The target is an R3H domain-containing protein from Candidatus Woykebacteria: MAAEKPNEKIEKEAQDLIAELIKMLGIEAKAQVTVSSELIKIDIDGQDLGLLIGRRGENIESLQLLLGLILNKKLSGDTWQPVLIDVGGWRKAQEESLRSLVERQVAKLSAGRGWVELPPMPPAQRRVVHVLVSEHKGLESESTGEEPNRFVVIKSVGKG

The starting binder is a nanobody: QVQLQESGGGSVQAGGSLKLSCAASGRTFSNYDMGWFRQAPGQDREFVATISARGVTLYADSVKGRFTISRDNAKNTGYLQMNSLKPEDTAVYYCAAITESGLLGPEDYEYWGQGTQVTVSS

Predicted starting complex, target first:
């Protein structure tokens, strides 16, 4: 007699799909799916998850796109719901690592350098860096160079 | 060890253009940041422009929009294109190099050329 909630239906479909993919990949992992009006989040924990992540996250980014396309085709709404996959807290750890890098480089600017150049990194990581730099007053950032050697430059805009 | 030699200086009327060159001797010019500095009589040597080994450029406010720094690593040469020259641009221009990025002070640069005179007459 209880009516099934719309989020519970798509949540189950997402759970079944990711569980099947985990089985086909032959990895020991479990997934937790959370569906909201803005986002379908899939948290994956287990062992030997490196294959799922790939080099610098390229596999997980591809999986997010693929699952997003599949799951959003099944949705009846007009609004795209992105899929975000987090594997063993990898995204949080990556963001924290990038934050530490940015803070170390920004400190060099305070010590009198006119700019700093960060190591080359993929577009997704460069986007995180730009957001982190925007949190600092008096700094600006720009991506430059060509892939795969494209990198972020951080400069002072003026005296604070 | 890097040795630097500037060329391209001279006299020009205000509004004119000059292109300075900085020829570097060394197998690893591509690993150096290069800078241009200038010194007018009675003044301290001042930063004009820099280009990093990876191509990042920075200009002093007084020359931004008028001067363009560039480099050709295959020829071990750096350039400073100076347009819309003004009498206050008159100075001896020095090329400088260092292996660390982000440094703007003349005291930070390790290698220096002999300088080339630029004179802008009204």
């Amino acid at each position: 007699m209880a009516a099934e909630k719309p989020n519970e239906k798509i949540e189950k479909e997402a759970q079944d799909l990711i569980a099947e993919l985990i089985k086909m990949l032959g990895i020991e992992a479990k997934a937790q799916v959370t569906v909201s009006s803005e986002l379908i989040k899939i948290d994956i924990d287990g062992q030997d998850l490196g294959l799922l992540i790939g080099r610098r996250g390229e596999n997980i980014e591809s999986l997010q796109l693929l699952l997003g396309l599949i799951l959003n085709k099944k949705l009846s709404g007009d609004t795209w719901q992105p899929v975000l996959i987090d594997v063993g807290g990898w995204r949080k750890a990556q963001e924290e690592s990038l934050r530490s890098l940015v803070e170390r480089q920004v400190a060099k600017l305070s010590a009198g350098r006119g700019w700093v150049e960060l190591p080359p990194m993929p577009p997704a990581q460069r986007r995180v860096v730009h957001v982190l730099v925007s949190e600092h007053k008096g700094l600006e950032s720009e991506s430059t160079g060509e892939e795969p050697n494209r990198f972020v430059v951080i400069k002072s805009v003026g005296k604070g | 060890q890097v040795q630097l030699q500037e060329s391209g200086g001279g006299s020009v009327q205000a509004g004119g253009s000059l292109k300075l060159s900085c020829a570097a001797s060394g197998r690893t010019f591509s690993n150096y940041d290069m800078g241009w500095f200038r010194q007018a009589p009675g003044q301290d040597r001042e930063f004009v422009a820099t280009i990093s080994a990876r191509g990042v450029t920075l200009y002093a406010d007084s020359v931004k929009g008028r001067f363009t720094i560039s480099r050709d690593n295959a020829k071990n040469t750096g350039y400073l294109q100076m347009n819309s020259l003004k009498p206050e641009d008159t100075a001896v221009y020095y090329c400088a190099a260092i292996t660390e990025s982000g440094l703007l002070g003349p005291e930070d640069y390790e290698y220096w050329g002999q300088g080339t005179q630029v004179t802008v007459s009204s």

The target site comprises strand residues E117, L118, T144, F151, V153 and K155, and loop residues R113 to W115, P119, P120 and G158 to G160. Numbering is sequential along each chain and follows no antibody scheme. All structures and outcomes here are computed, not measured. Each variant makes one substitution in the reference, the best binder so far.

The starting nanobody has no reliable pose, so L103 in its CDR3 loop has no assignable contacts. Where does L103->Y land relative to the reference?

Above it, in the prediction, and Y103 is carried forward. The tyrosine lies against target R113 and hydrogen-bonds to it. An aromatic ring with a hydroxyl probably suits arginine's flat, polar end better than leucine does.

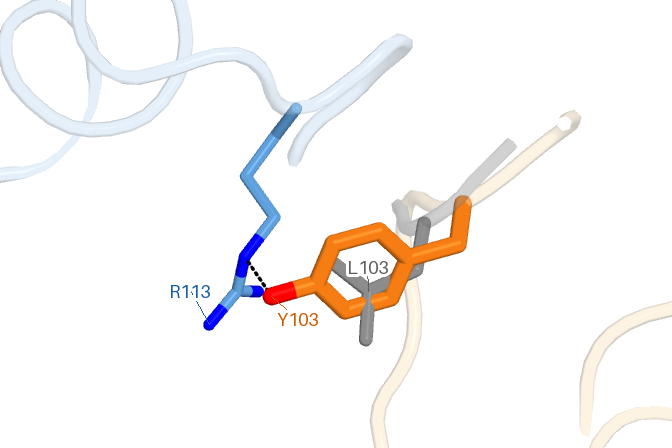
L103->Y beside target R113, with the old side chain gray, the new one orange and the target blue. Throughout, dashed lines are the polar contacts of just the one model drawn; the discussion ignores those that don't recur across predictions.

R54 in CDR2 forms a salt bridge with target E117, hydrogen-bonds to the backbone of E117 and L118, and rests on F151. What would you expect R54->M to do to binding?

Probably weaken it greatly, so R54 stays. No dependable pose emerges. Methionine is long, but likely fails because it supplies neither the charge nor the hydrogen-bond donors.

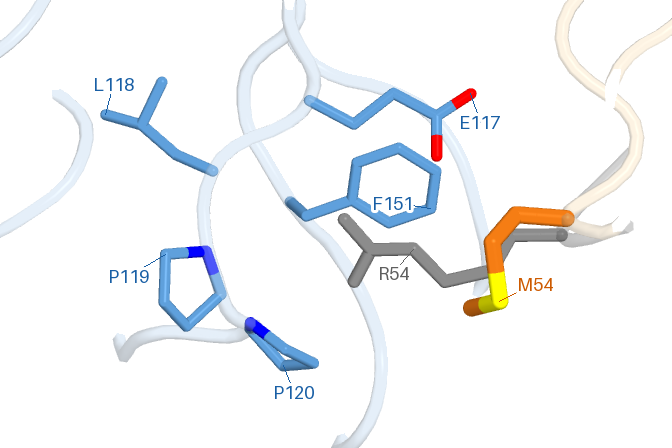
R54->M with target E117, L118 and F151.

L104 in CDR3 sits against target G114 and W115. Does L104->H help, hurt or make no difference?

It is predicted to hurt badly and is dropped. The binder's placement becomes uncertain, perhaps because a flat, polar ring is a poor replacement for an aliphatic contact.

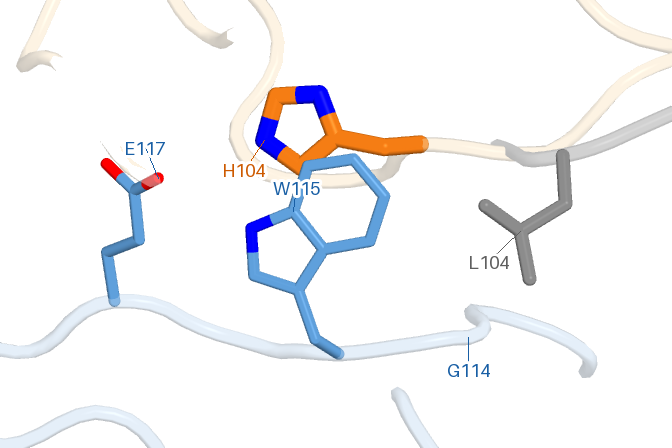
L104->H laid onto the earlier pose, with target G114, W115 and E117.

G102 in CDR3 shares a backbone hydrogen bond with target G114. Would G102->E compromise the binder's hold?

Yes, severely in the prediction, and glycine stays. The variant finds no clear pose. Such a close approach of backbones may require glycine's small size or flexibility.

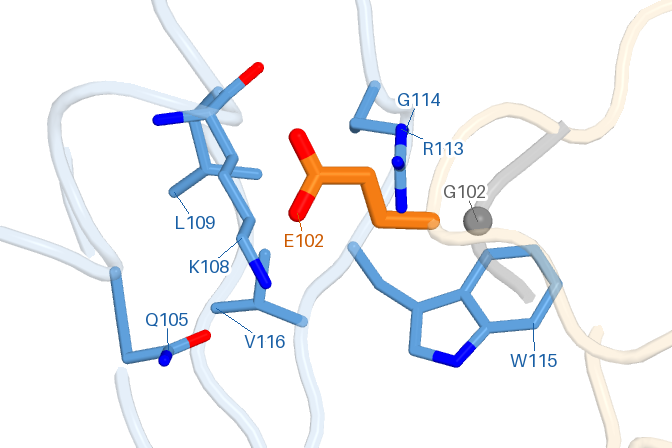
G102->E laid onto the earlier pose, with target R113, G114 and W115.

V56 in CDR2 nestles against target E117, F151 and V153. Is V56->K beneficial, detrimental or neutral?

Strongly detrimental, as modelled, so it is discarded. The complex loses its defined arrangement. Although lysine could pair with E117, this largely nonpolar patch seems to need valine's compact shape.

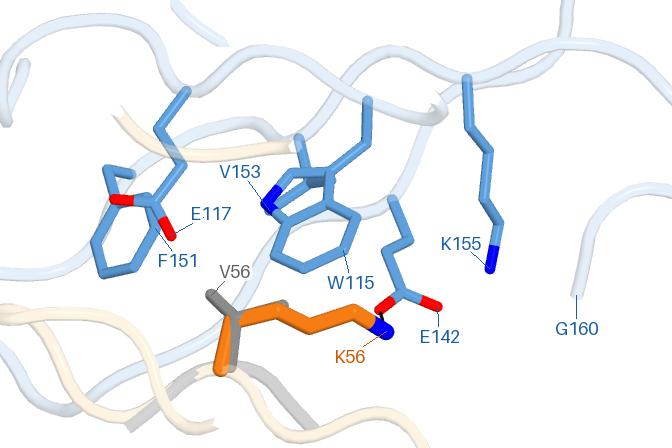
V56->K with target E117, F151 and V153.

L58 in CDR2 touches target W115. Where does L58->F stand against the reference?

Above it, by prediction, and F58 joins Y103 in the reference. Phenylalanine keeps the W115 contact and also reaches target K155 and G160. Its broader ring probably covers more of this surface.

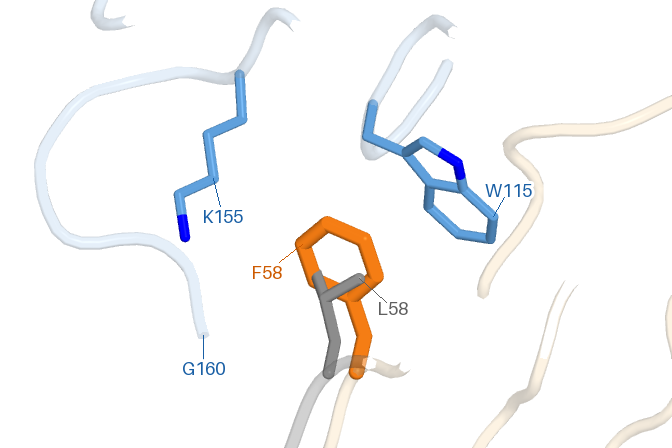
L58->F with target W115, K155 and G160.

S101 in CDR3 hydrogen-bonds through its backbone to target R113. What, if anything, should S101->Y do to binding strength?

The prediction is much weaker binding, so serine remains. No trustworthy pose results. A backbone bond could survive a side-chain change, so the contacts do not explain the loss, though tyrosine's bulk may disturb the loop.

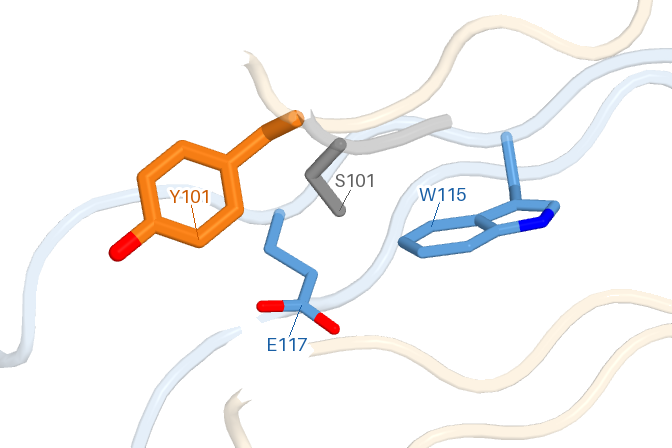
S101->Y with target W115 and E117.

Binder G102 still pairs with the backbone of target G114. How would you rate G102->P: helpful, harmful or neutral?

Very harmful in the calculation, and the reference stands. The binder has no settled position. Proline restricts the backbone and lacks an amide hydrogen, and either feature could upset an arrangement that glycine allows.

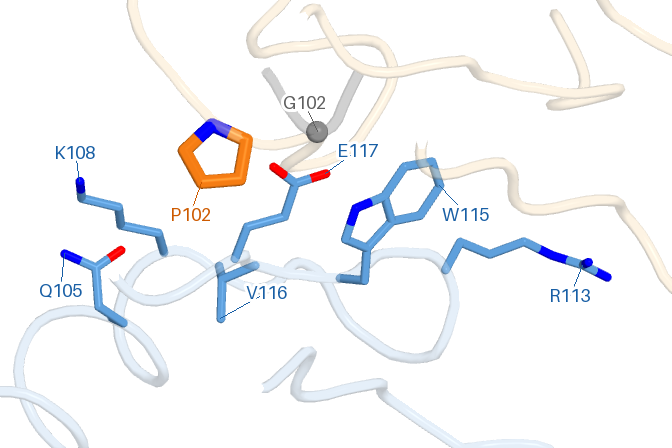
G102->P with target R113, W115 and V116.

Binder V56 meets target E117, F151 and V153. Would V56->I, which adds one carbon, loosen the binder's grip?

Yes, a large loss is predicted, and valine is kept. The pose becomes unreliable. Since isoleucine preserves the nonpolar character that lysine removes, size is the likelier constraint.

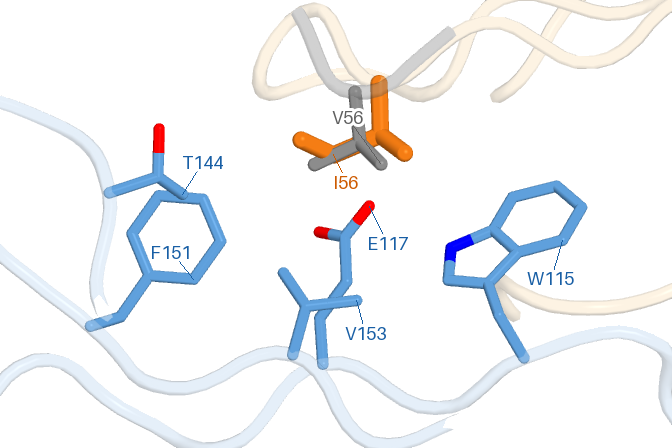
V56->I with target E117, F151 and V153.

Binder R54 now pairs with target E117, bonds to the L118 backbone and touches F151. Which label fits R54->K: beneficial, detrimental or neutral?

Detrimental, by prediction, so arginine stays. Lysine still touches E117 and F151, but the salt bridge and hydrogen bond are gone. The loss is smaller than with methionine, suggesting that charge helps but cannot replace arginine's reach and forked tip.

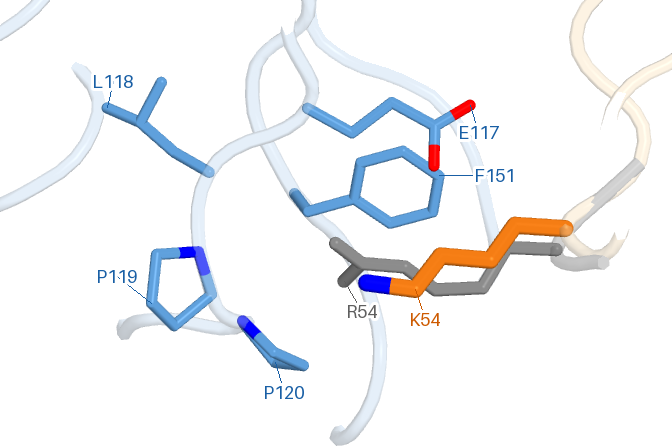
R54->K with target E117, L118 and F151.

T50 in CDR2 lies against target W115. Does T50->Y land above the reference, below it or on par?

Far below, as computed, and it is set aside. No convincing pose remains. Tyrosine may be too large for the space threonine occupies beside the tryptophan.

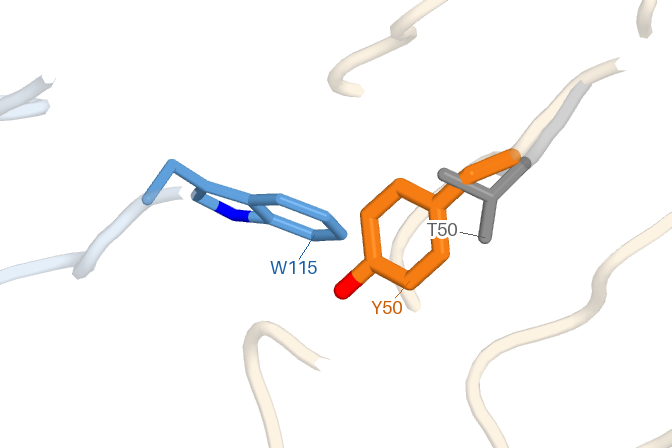
T50->Y laid onto the earlier pose, with target W115.

S52 in CDR2 hydrogen-bonds to target E117. What effect on binding would you expect from S52->G?

Probably a sharp weakening, so the reference is unchanged. The binder cannot be placed reliably, plausibly because the hydroxyl that engages E117 is missing.

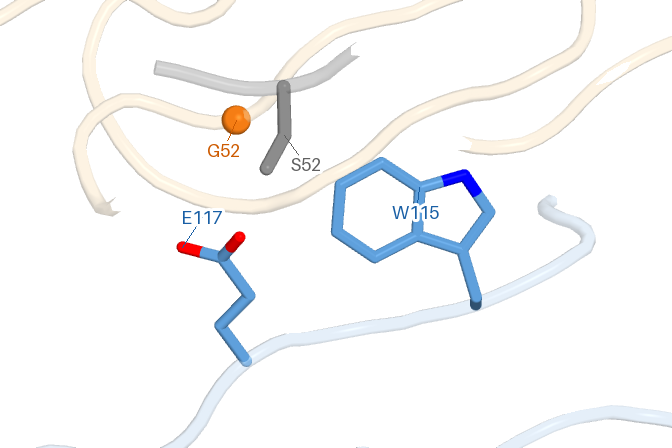
S52->G with target W115 and E117.

S52->L puts a larger, nonpolar side chain in place of the same partner of target E117. Does it help, hurt or change nothing?

It hurts greatly in the prediction, and serine is retained. The pose is again undefined. With both a smaller and a larger residue failing, the lost hydrogen bond is the simplest explanation.

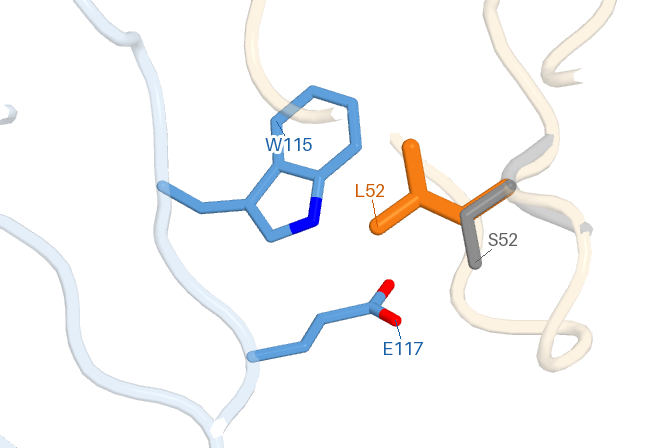
S52->L laid onto the earlier pose, with target W115 and E117.

D33 in CDR1 only grazes target W115. Is D33->I likely to compromise the hold?

Yes, the modelled hold is far poorer, and D33 stays. No clear docking arrangement survives. So slight a contact does not explain this, although aspartate might support the binder's own loops.

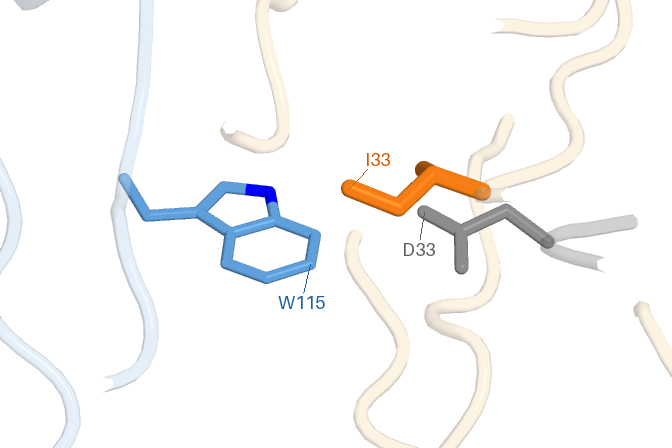
D33->I with target W115.

Binder L104 contacts target G114 and W115. Would you call L104->I beneficial, detrimental or neutral?

Beneficial, as predicted, and I104 enters the reference. It touches G114 but no longer W115. Elsewhere, binder V56 gains contact with target W115, binder F58 reaches target G114, and binder Y59 forms a backbone hydrogen bond with target G160. Moving the side chain's branch point may let CDR2 settle more closely.

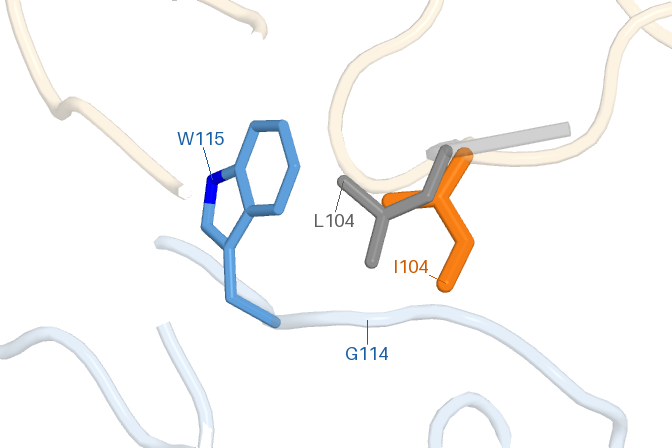
L104->I with target G114 and W115.

In this reference, binder R54 keeps its links to target E117, L118 and F151. Where does R54->A land?

Far below the reference in the prediction, so it is rejected. It yields no credible pose. As with methionine and lysine, the likely cause is the loss of arginine's polar bonds, and alanine also offers little surface to F151.

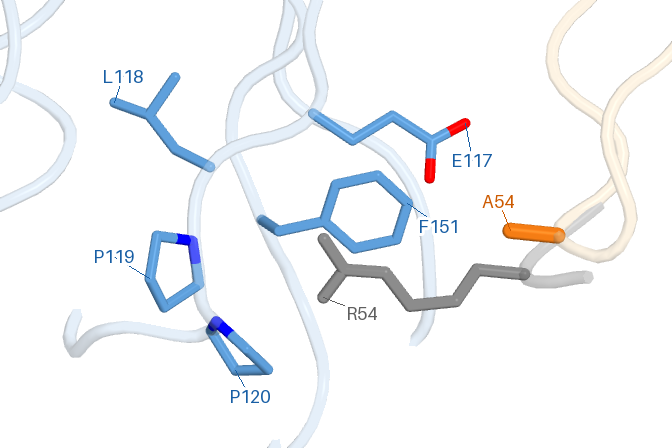
R54->A with target E117, L118 and F151.

Binder G102 retains its backbone bond to target G114. What do you expect G102->V to do to binding?

Probably weaken it greatly, and glycine is kept. The placement is again uncertain. Charged, cyclic and branched replacements all fail, which suggests that this loop needs glycine's size or backbone freedom.

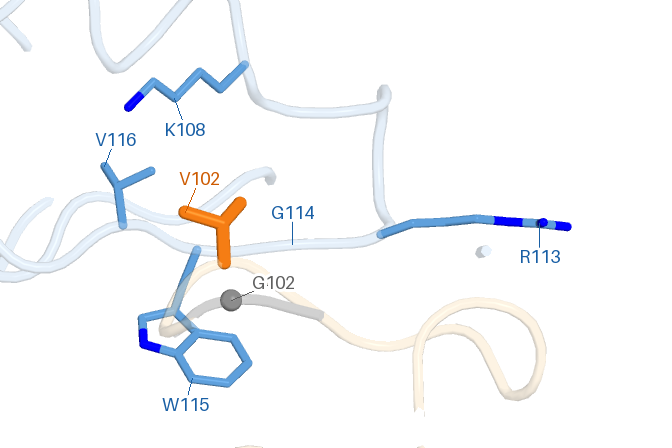
G102->V with target R113, G114 and W115.

The best design overall combines L103->Y, L58->F and L104->I: QVQLQESGGGSVQAGGSLKLSCAASGRTFSNYDMGWFRQAPGQDREFVATISARGVTFYADSVKGRFTISRDNAKNTGYLQMNSLKPEDTAVYYCAAITESGYIGPEDYEYWGQGTQVTVSS

It is predicted to be far better than the start, though its modelled interface is only moderately certain.

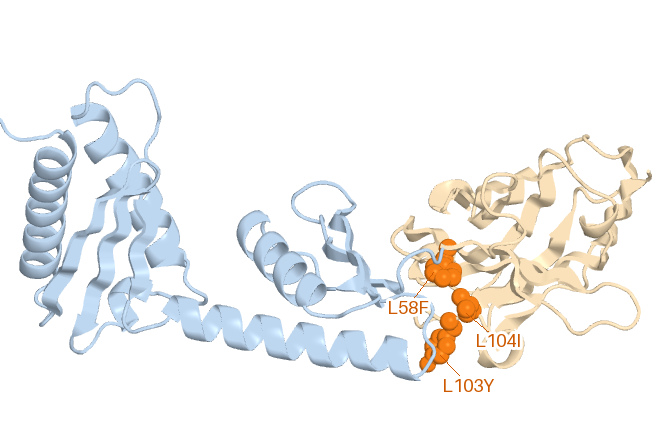
The final complex, with the target pale blue, the binder pale orange and the side chains that differ from the start as orange spheres.

The predictions favor a binder that engages the target's strands and W115 through CDR2. Target E117 is best served by arginine at binder position 54 and a serine hydroxyl at 52. Compact valine at 56 fits against target F151 and V153, while small threonine at 50 and aromatic phenylalanine at 58 meet W115. At the target's tail, binder Y59 and K64 contact G160 and binder D61 forms a salt bridge with K159, though no variant tests these positions.

In CDR3, the predictions favor serine at 101, glycine at 102, tyrosine at 103 and isoleucine at 104, arranged around target R113 and G114. Binder E100, also untested, adds a salt bridge to R113. The changes to avoid in the binder are extra bulk at 50, 56 or 101, any side chain at 102, a polar ring at 104, and loss of the polar groups at 33, 52 or 54. Even conservative substitutions need checking, since V56->I and R54->K both lower predicted binding while L104->I raises it.